Mutating a minibinder against D-aminoacyl-tRNA deacylase

The target was D-aminoacyl-tRNA deacylase.

Target sequence: MKLIIQRVKSAKMSVNNNFKCEINRGIVAYLGITHEDDIKDINYCVDKLIHLRIFDDENGKLNLSVQDIKGELLIVSNFTIYGNTKKGRRPDYLNSAPAEKAKKIYDLFVEKLSETDVPFKTGEFQQYMEIESINDGPINLIIES

Starting binder: GRRQFTVVSGLDAEEVRQVAEKMRERFRDVKGWTFEANEEFALLHINAPADYDPERDAPARRAIRDFAASQ

Structure prediction before any mutation:
């Protein structure tokens, strides 16, 4: 399982050009799902997402998590996160789980995240989406199980 | 930080690169906007001007969004 995460001051999502949701201060996370993903990968990535120390404390040090600041998460499913760009100009997506498995793992990820006290919003699985964000920093990280 | 619009589509990285090039050409006269292809993740980043205003910039924003969505 792979997450591309961005620290944001705010973010808004539209699906097929219609407003869906917004978050204030927090994290936008682009979720990629691979063939071997199971509950262990979900638990690892959810734990990392909510506990990573990427927010400033009172002394300006990165010591606080999204949970500590009472921030929000925006979860965006994206199969292209497992794009392999190492050969030629055309990436392959052989490591991306097929849609049926990806939907099952995505739903379990959302269920696991709902068991936390961190508020979150989601996109629409495999839809055209646009995320409007104000990047904070920037801070961009990869979480990979 | 700068306002960014990230497009999540069914396009591959080569297609996203081509769209970013087309957008740079199509909107070259619209000041302050930049268009970046993240080839590793097949994401299109549309960076607004540093002084972006939702009301003032609405016509440019609409044209850019409609062009990106049509690709």
């Amino acid at each position: 399982m792979k997450l591309i995460i961005q620290r944001v001051k705010s973010a808004k999502m539209s699906v097929n050009n219609n407003f869906k949701c917004e978050i204030n201060r927090g994290i936008v996370a682009y979720l990629g799902i691979t063939h071997e993903d199971d509950i262990k990968d979900i638990n690892y990535c959810v734990d990392k997402l909510i506990h990573l120390r990427i927010f400033d404390d009172e002394n300006g040090k990165l010591n606080l998590s999204v949970q500590d600041i009472k921030g929000e998460l925006l979860i965006v499913s994206n199969f292209t996160i497992y794009g392999n760009t190492k050969k030629g100009r055309r990436p392959d997506y052989l490591n991306s789980a097929p849609a049926e498995k990806a939907k099952k793992i995505y739903d379990l990820f959302v269920e696991k995240l709902s068991e936390t006290d961190v508020p979150f919003k989601t996109g629409e699985f495999q839809q055209y989406m646009e995320i409007e964000s104000i990047n904070d920093g920037p801070i961009n990280l990869i979480i990979e199980s | 930080g700068r306002r960014q619009f990230t497009v999540v589509s069914g396009l591959d990285a080569e297609e996203v690169r081509q769209v970013a090039e087309k957008m740079r050409e199509r909107f070259r006269d619209v000041k302050g906007w930049t268009f970046e292809a993240n080839e590793e993740f097949a994401l299109l980043h549309i960076n607004a001007p540093a002084d972006y205003d939702p009301e003032r910039d609405a016509p440019a924003r609409r044209a850019i969004r409609d062009f990106a969505a049509s690709q």

All structures and binding effects described here were predicted computationally, not measured.

1. R17L changed an arginine in the binder's first helix that only grazed target R89. The mutant underperformed the parent, the starting design, in silico. It could not be placed on the target with confidence. So marginal a contact did not explain the result, though leucine may have suited this position less well than a charged side chain.

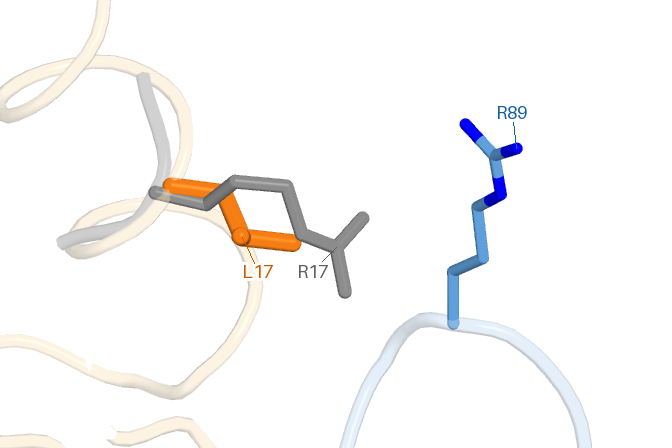
R17L laid onto the parent's pose near target R89, with the old side chain in gray, the new one in orange and the target in blue. Each close-up shows one of several predicted models, with close polar atoms joined by dashes; the text counts only contacts that most of the models share.

2. R3W replaced an arginine in the binder's first strand that lay against target E132 and I134 and formed a salt bridge with E132. The mutation was predicted to destabilize the complex. No reliable pose emerged. Tryptophan offered ample surface for packing, but probably could not make up for the missing positive charge.

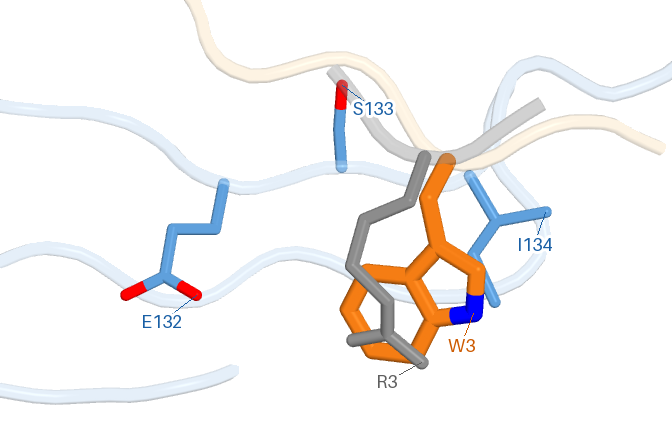
R3W with target E132, S133 and I134.

3. F41Y added a hydroxyl to a binder loop residue whose ring rested on target I4, I81 and I142 and whose backbone hydrogen-bonded to target T80. This was expected to hurt binding, and the mutant's placement was uncertain. A hydroxyl may have been costly to bury among isoleucines, which have no polar side-chain groups to pair with it.

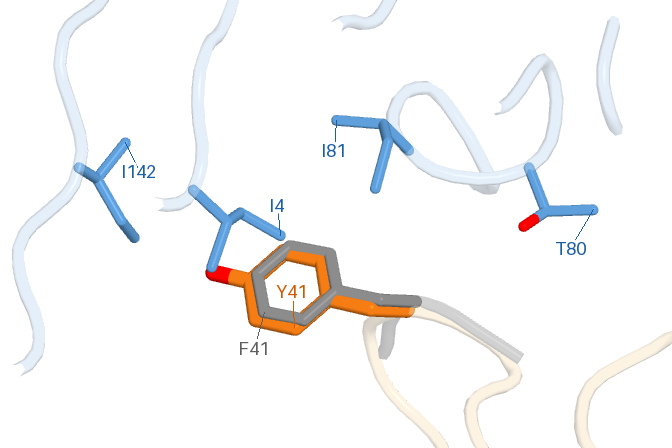
F41Y with target I4, T80, I81 and I142.

4. R3N put a short, neutral amide in place of the binder arginine that paired with target E132 and leaned on I134. In silico, the mutant underperformed. Its pose was also unreliable. With both a bulky aromatic and a small polar residue faring worse here, arginine's combination of reach and charge seemed to be what mattered.

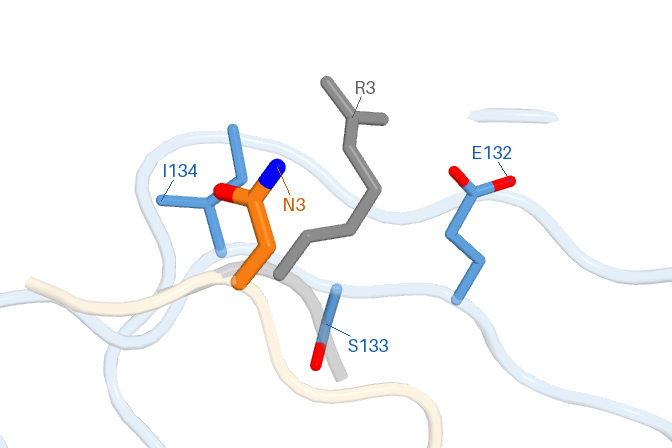
R3N with target E132, S133 and I134.

5. F5R exchanged a ring in the binder's first strand, lying across target E130 and E132, for arginine. The complex was predicted to be destabilized. No dependable binding arrangement was found, although a positive charge might have seemed a good match for glutamates. The flat ring may have covered the nonpolar stems of those side chains better than a flexible arginine could.

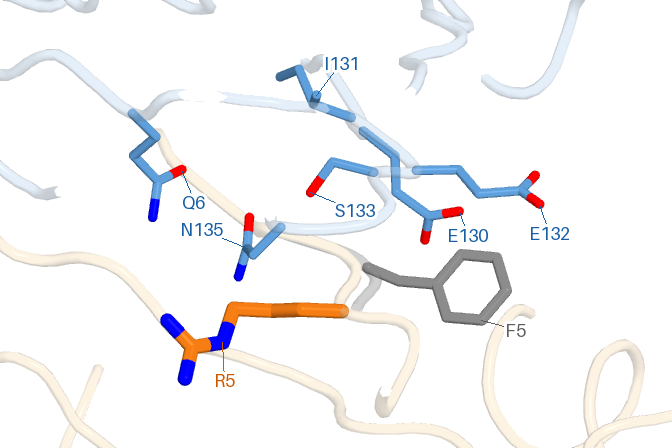
F5R laid onto the parent's pose, with target Q6, E130 to S133 and N135.

6. R2K/A68I altered two peripheral binder residues: R2, in a loop, brushed target S133, I134 and N135, while A68, in the second helix, just reached target Y128. The pair was expected to hurt. The mutant had no well-defined pose, which such faint contacts did little to explain, and the effect could not be assigned to either mutation.

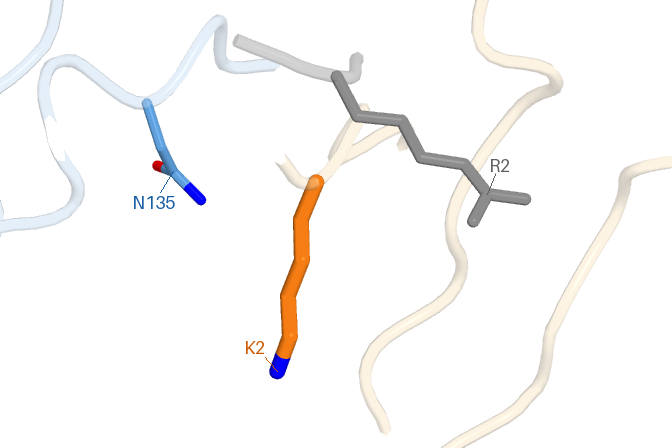
R2K laid onto the parent's pose near target N135.

7. T6I/V8P changed two residues in the binder's first strand. T6 touched target Y30 and paired backbone to backbone with I131; V8 sat against target Y30, V76 and N78 and paired likewise with M129. The mutant underperformed in silico and could not be positioned reliably. Proline lacks a backbone NH and could have disrupted the strand pairing, but its effect was not separated from that of T6I.

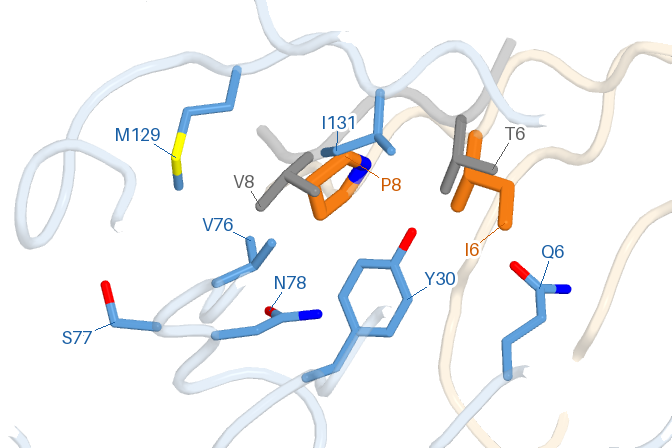
T6I/V8P with target Q6, Y30, V76, S77, N78, M129 and I131.

8. A13G removed a methyl group from the binder's first helix, where A13 rested on target P91 and made a backbone hydrogen bond to Y93. The mutation was predicted to stabilize the complex greatly, and the mutant became the parent. G13 kept no persistent target contact. Binder E14 lost its salt bridge with target R90, and binder F41 its backbone hydrogen bond to target T80. In exchange, the backbone of binder L11 bonded to T80, binder E40 formed a salt bridge with target K2, and F41 settled against that lysine. Loosening the helix from the target's R90 to Y93 stretch may have let the rest of the binder seat better.

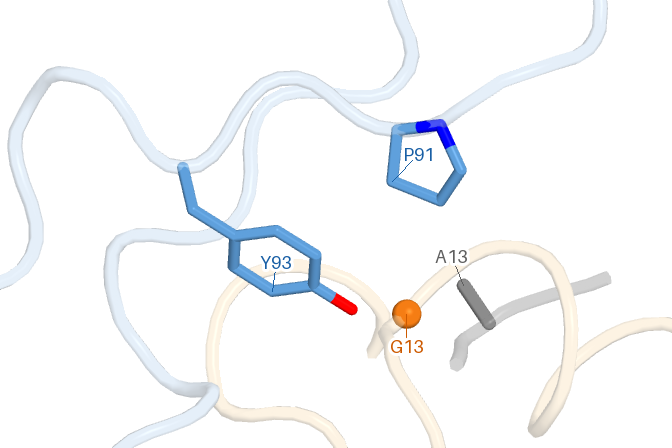
A13G with target P91 and Y93.

9. F5A/R61L removed the binder ring lying on target E130 and E132, together with the second-helix arginine that formed a salt bridge with E130. These mutations were expected to hurt badly. The mutant's position on the target became uncertain. Stripping both packing and charge pairing from the same acidic patch was the likely cause, though the share of each was unknown.

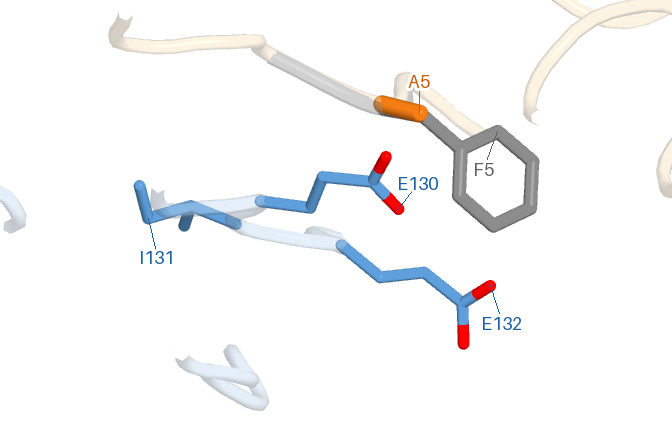
F5A with target E130, I131 and E132.

10. P59E replaced a proline in the binder's second helix that had no lasting contact with the target. The mutant far outperformed the parent in silico and was carried forward. E59 made no lasting contact either, and binder A42 ceased to rest on target T80, so the contacts did not explain the gain. Glutamate may have favored a more regular helix, helping to position the residues that did face the target.

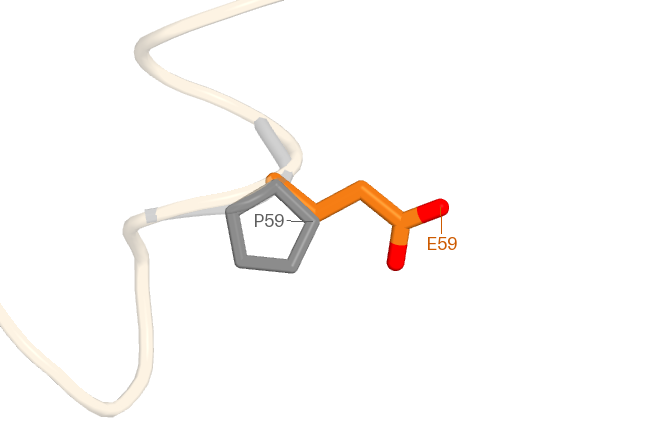
P59E, with no target residue close enough to be drawn.

11. V8S/H45F changed the binder's first and third strands. V8 lay against target Y30, N78 and M129 and paired with the M129 backbone, whereas H45 only skimmed target Q6. Together the mutations were predicted to stabilize the complex, and both entered the new parent. S8 kept the packing and backbone pairing with M129 and added a hydrogen bond to N78; F45 still only skimmed Q6. Binder T6 gained a hydrogen bond to target Y30, and binder F41 came to rest on target G32. A small hydroxyl plausibly suited the polar N78, but neither mutation was tried alone, so the credit stayed with the pair.

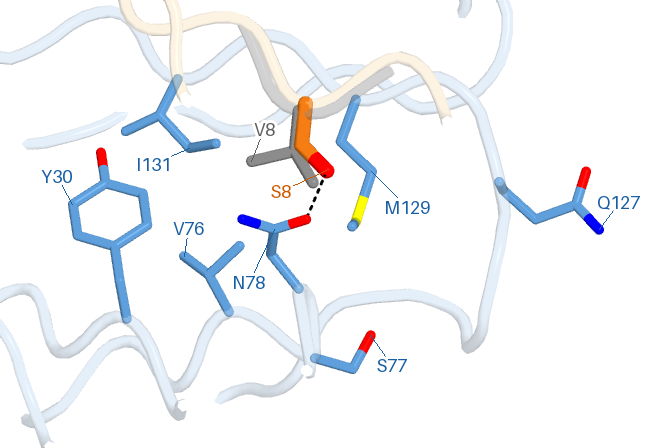
V8S with target Y30, V76, S77, N78, Q127, M129 and I131.

12. R61K kept the charge but changed the shape of the binder residue that formed a salt bridge with target E130. The swap was expected to hurt. K61 paired with target E132 instead, binder R65 took over E130, and binder Q4 gained a hydrogen bond to target N135. However, binder F5 came off E130 and binder F41 off target G32. The new polar contacts apparently did not repay the lost aromatic packing.

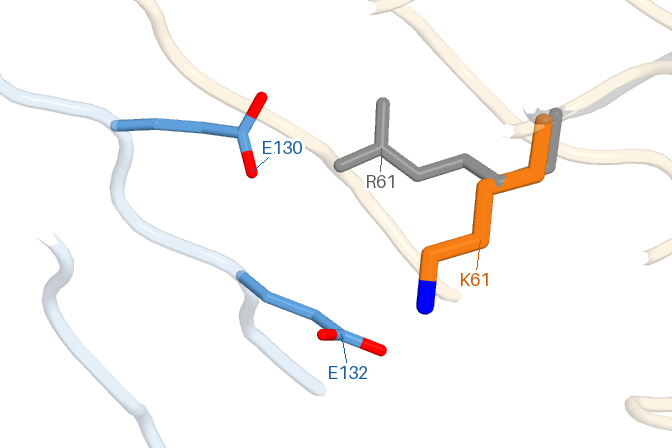
R61K with target E130 and E132.

13. A68S added a hydroxyl to a residue in the binder's second helix at the fringe of target Y128. In silico, the mutant performed about as well as the parent, which was retained. S68 made the same glancing contact, suggesting that either small side chain fitted this edge of the interface.

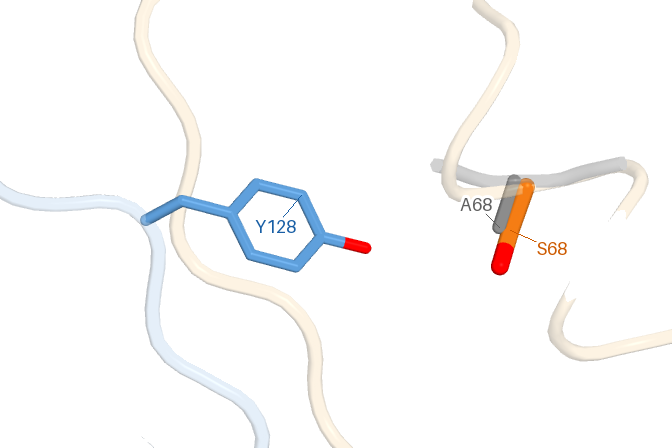
A68S with target Y128.

14. Q4E turned an amide in the binder's first strand into an acid. Q4 had hydrogen-bonded to target Q6 and paired backbone to backbone with S133. The mutation was predicted to destabilize the complex severely. The binder shifted, E4 held no stable contact, and binder E40 no longer packed against target K2. Glutamate's side chain cannot donate a hydrogen bond as glutamine's does, and its charge may have been unwelcome beside an already acidic target strand.

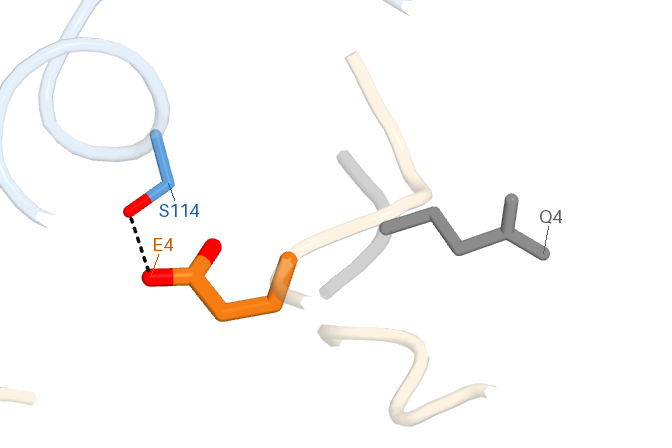
Q4E with target S114, the parent binder laid onto the new pose.

15. T6E placed a longer, charged side chain in the binder's first strand, where T6 packed against and hydrogen-bonded to target Y30 and paired with the I131 backbone. The mutant underperformed by a wide margin in silico. E6 nevertheless kept those contacts and added a hydrogen bond to target S133. The backbone of binder R2 also bonded to target N135, while binder Q4 lost its bond to target Q6. These changes alone did not explain so large a drop; partly burying a charge and giving up a strand-favoring threonine may have outweighed the new bonds.

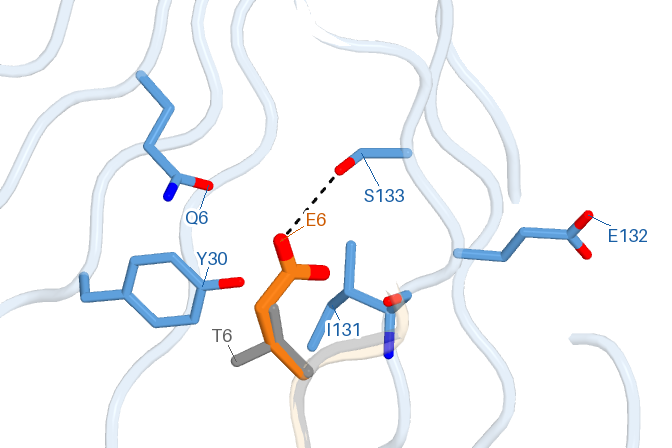
T6E with target Q6, Y30, I131, E132 and S133.

16. E40D shortened the binder loop residue that lay against target K2 and formed a salt bridge with it. The mutation was expected neither to help nor to hurt appreciably, and the parent stayed. D40 lost K2 and only brushed target I81, while binder F41 left target G32. The salt bridge therefore seemed to contribute little.

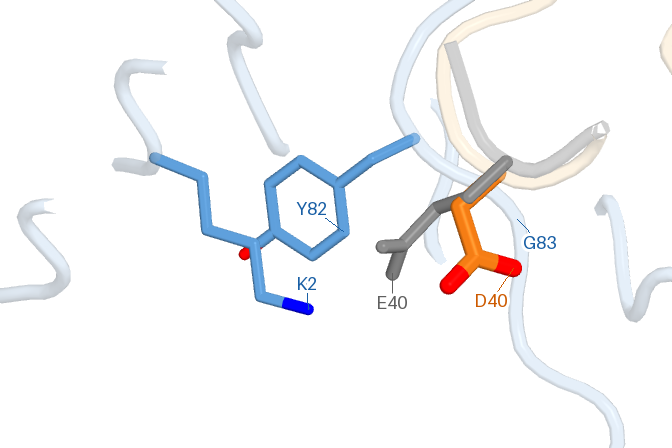
E40D with target K2, Y82 and G83.

The best design carried V8S/A13G/H45F/P59E. It far outperformed the starting binder in silico and had a confidently predicted interface.

Final binder: GRRQFTVSSGLDGEEVRQVAEKMRERFRDVKGWTFEANEEFALLFINAPADYDPERDAEARRAIRDFAASQ

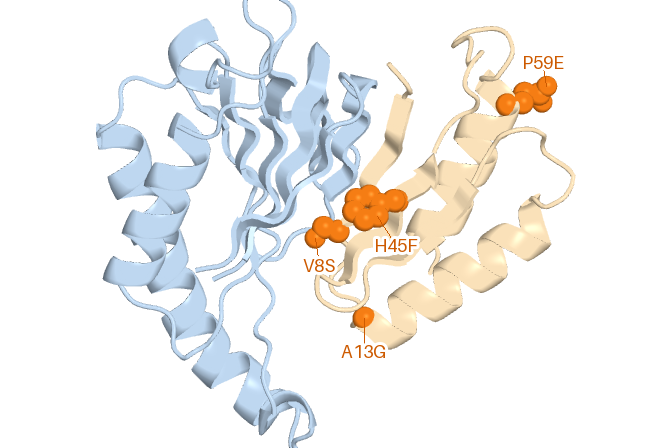
The final complex, with the target in pale blue, the binder in pale orange and the side chains that differ from the start as orange spheres.

Against this target, the predictions favored a binder strand running along target M129 to N135, held by backbone hydrogen bonds from binder positions 2, 4, 6 and 8. The side chains preferred there were neutral and polar at the inner positions: glutamine at 4 for target Q6, threonine at 6 for target Y30, and serine at 8 for target N78, the last tested only alongside H45F. The target's acidic E130 and E132 were best met by binder arginines at 3 and 61 and a phenylalanine at 5. Binder F41 supplied a nonpolar anchor against target K2, L3, I4, Y30 and G32, while binder L43 rested on Y30 and binder V7, S9 and A69 on target Y128.

The predictions also favored glycine at binder position 13 and glutamate at 59, though neither held a target contact, and tolerated aspartate at 40 and serine at 68. They argued against acids at 4 or 6, a hydroxyl on the ring at 41, leucine at 17, and the replacements tried for R3, F5 and R61. Proline in the pairing strand remained suspect, and extra hydrogen bonds or salt bridges were no guarantee of better predicted binding.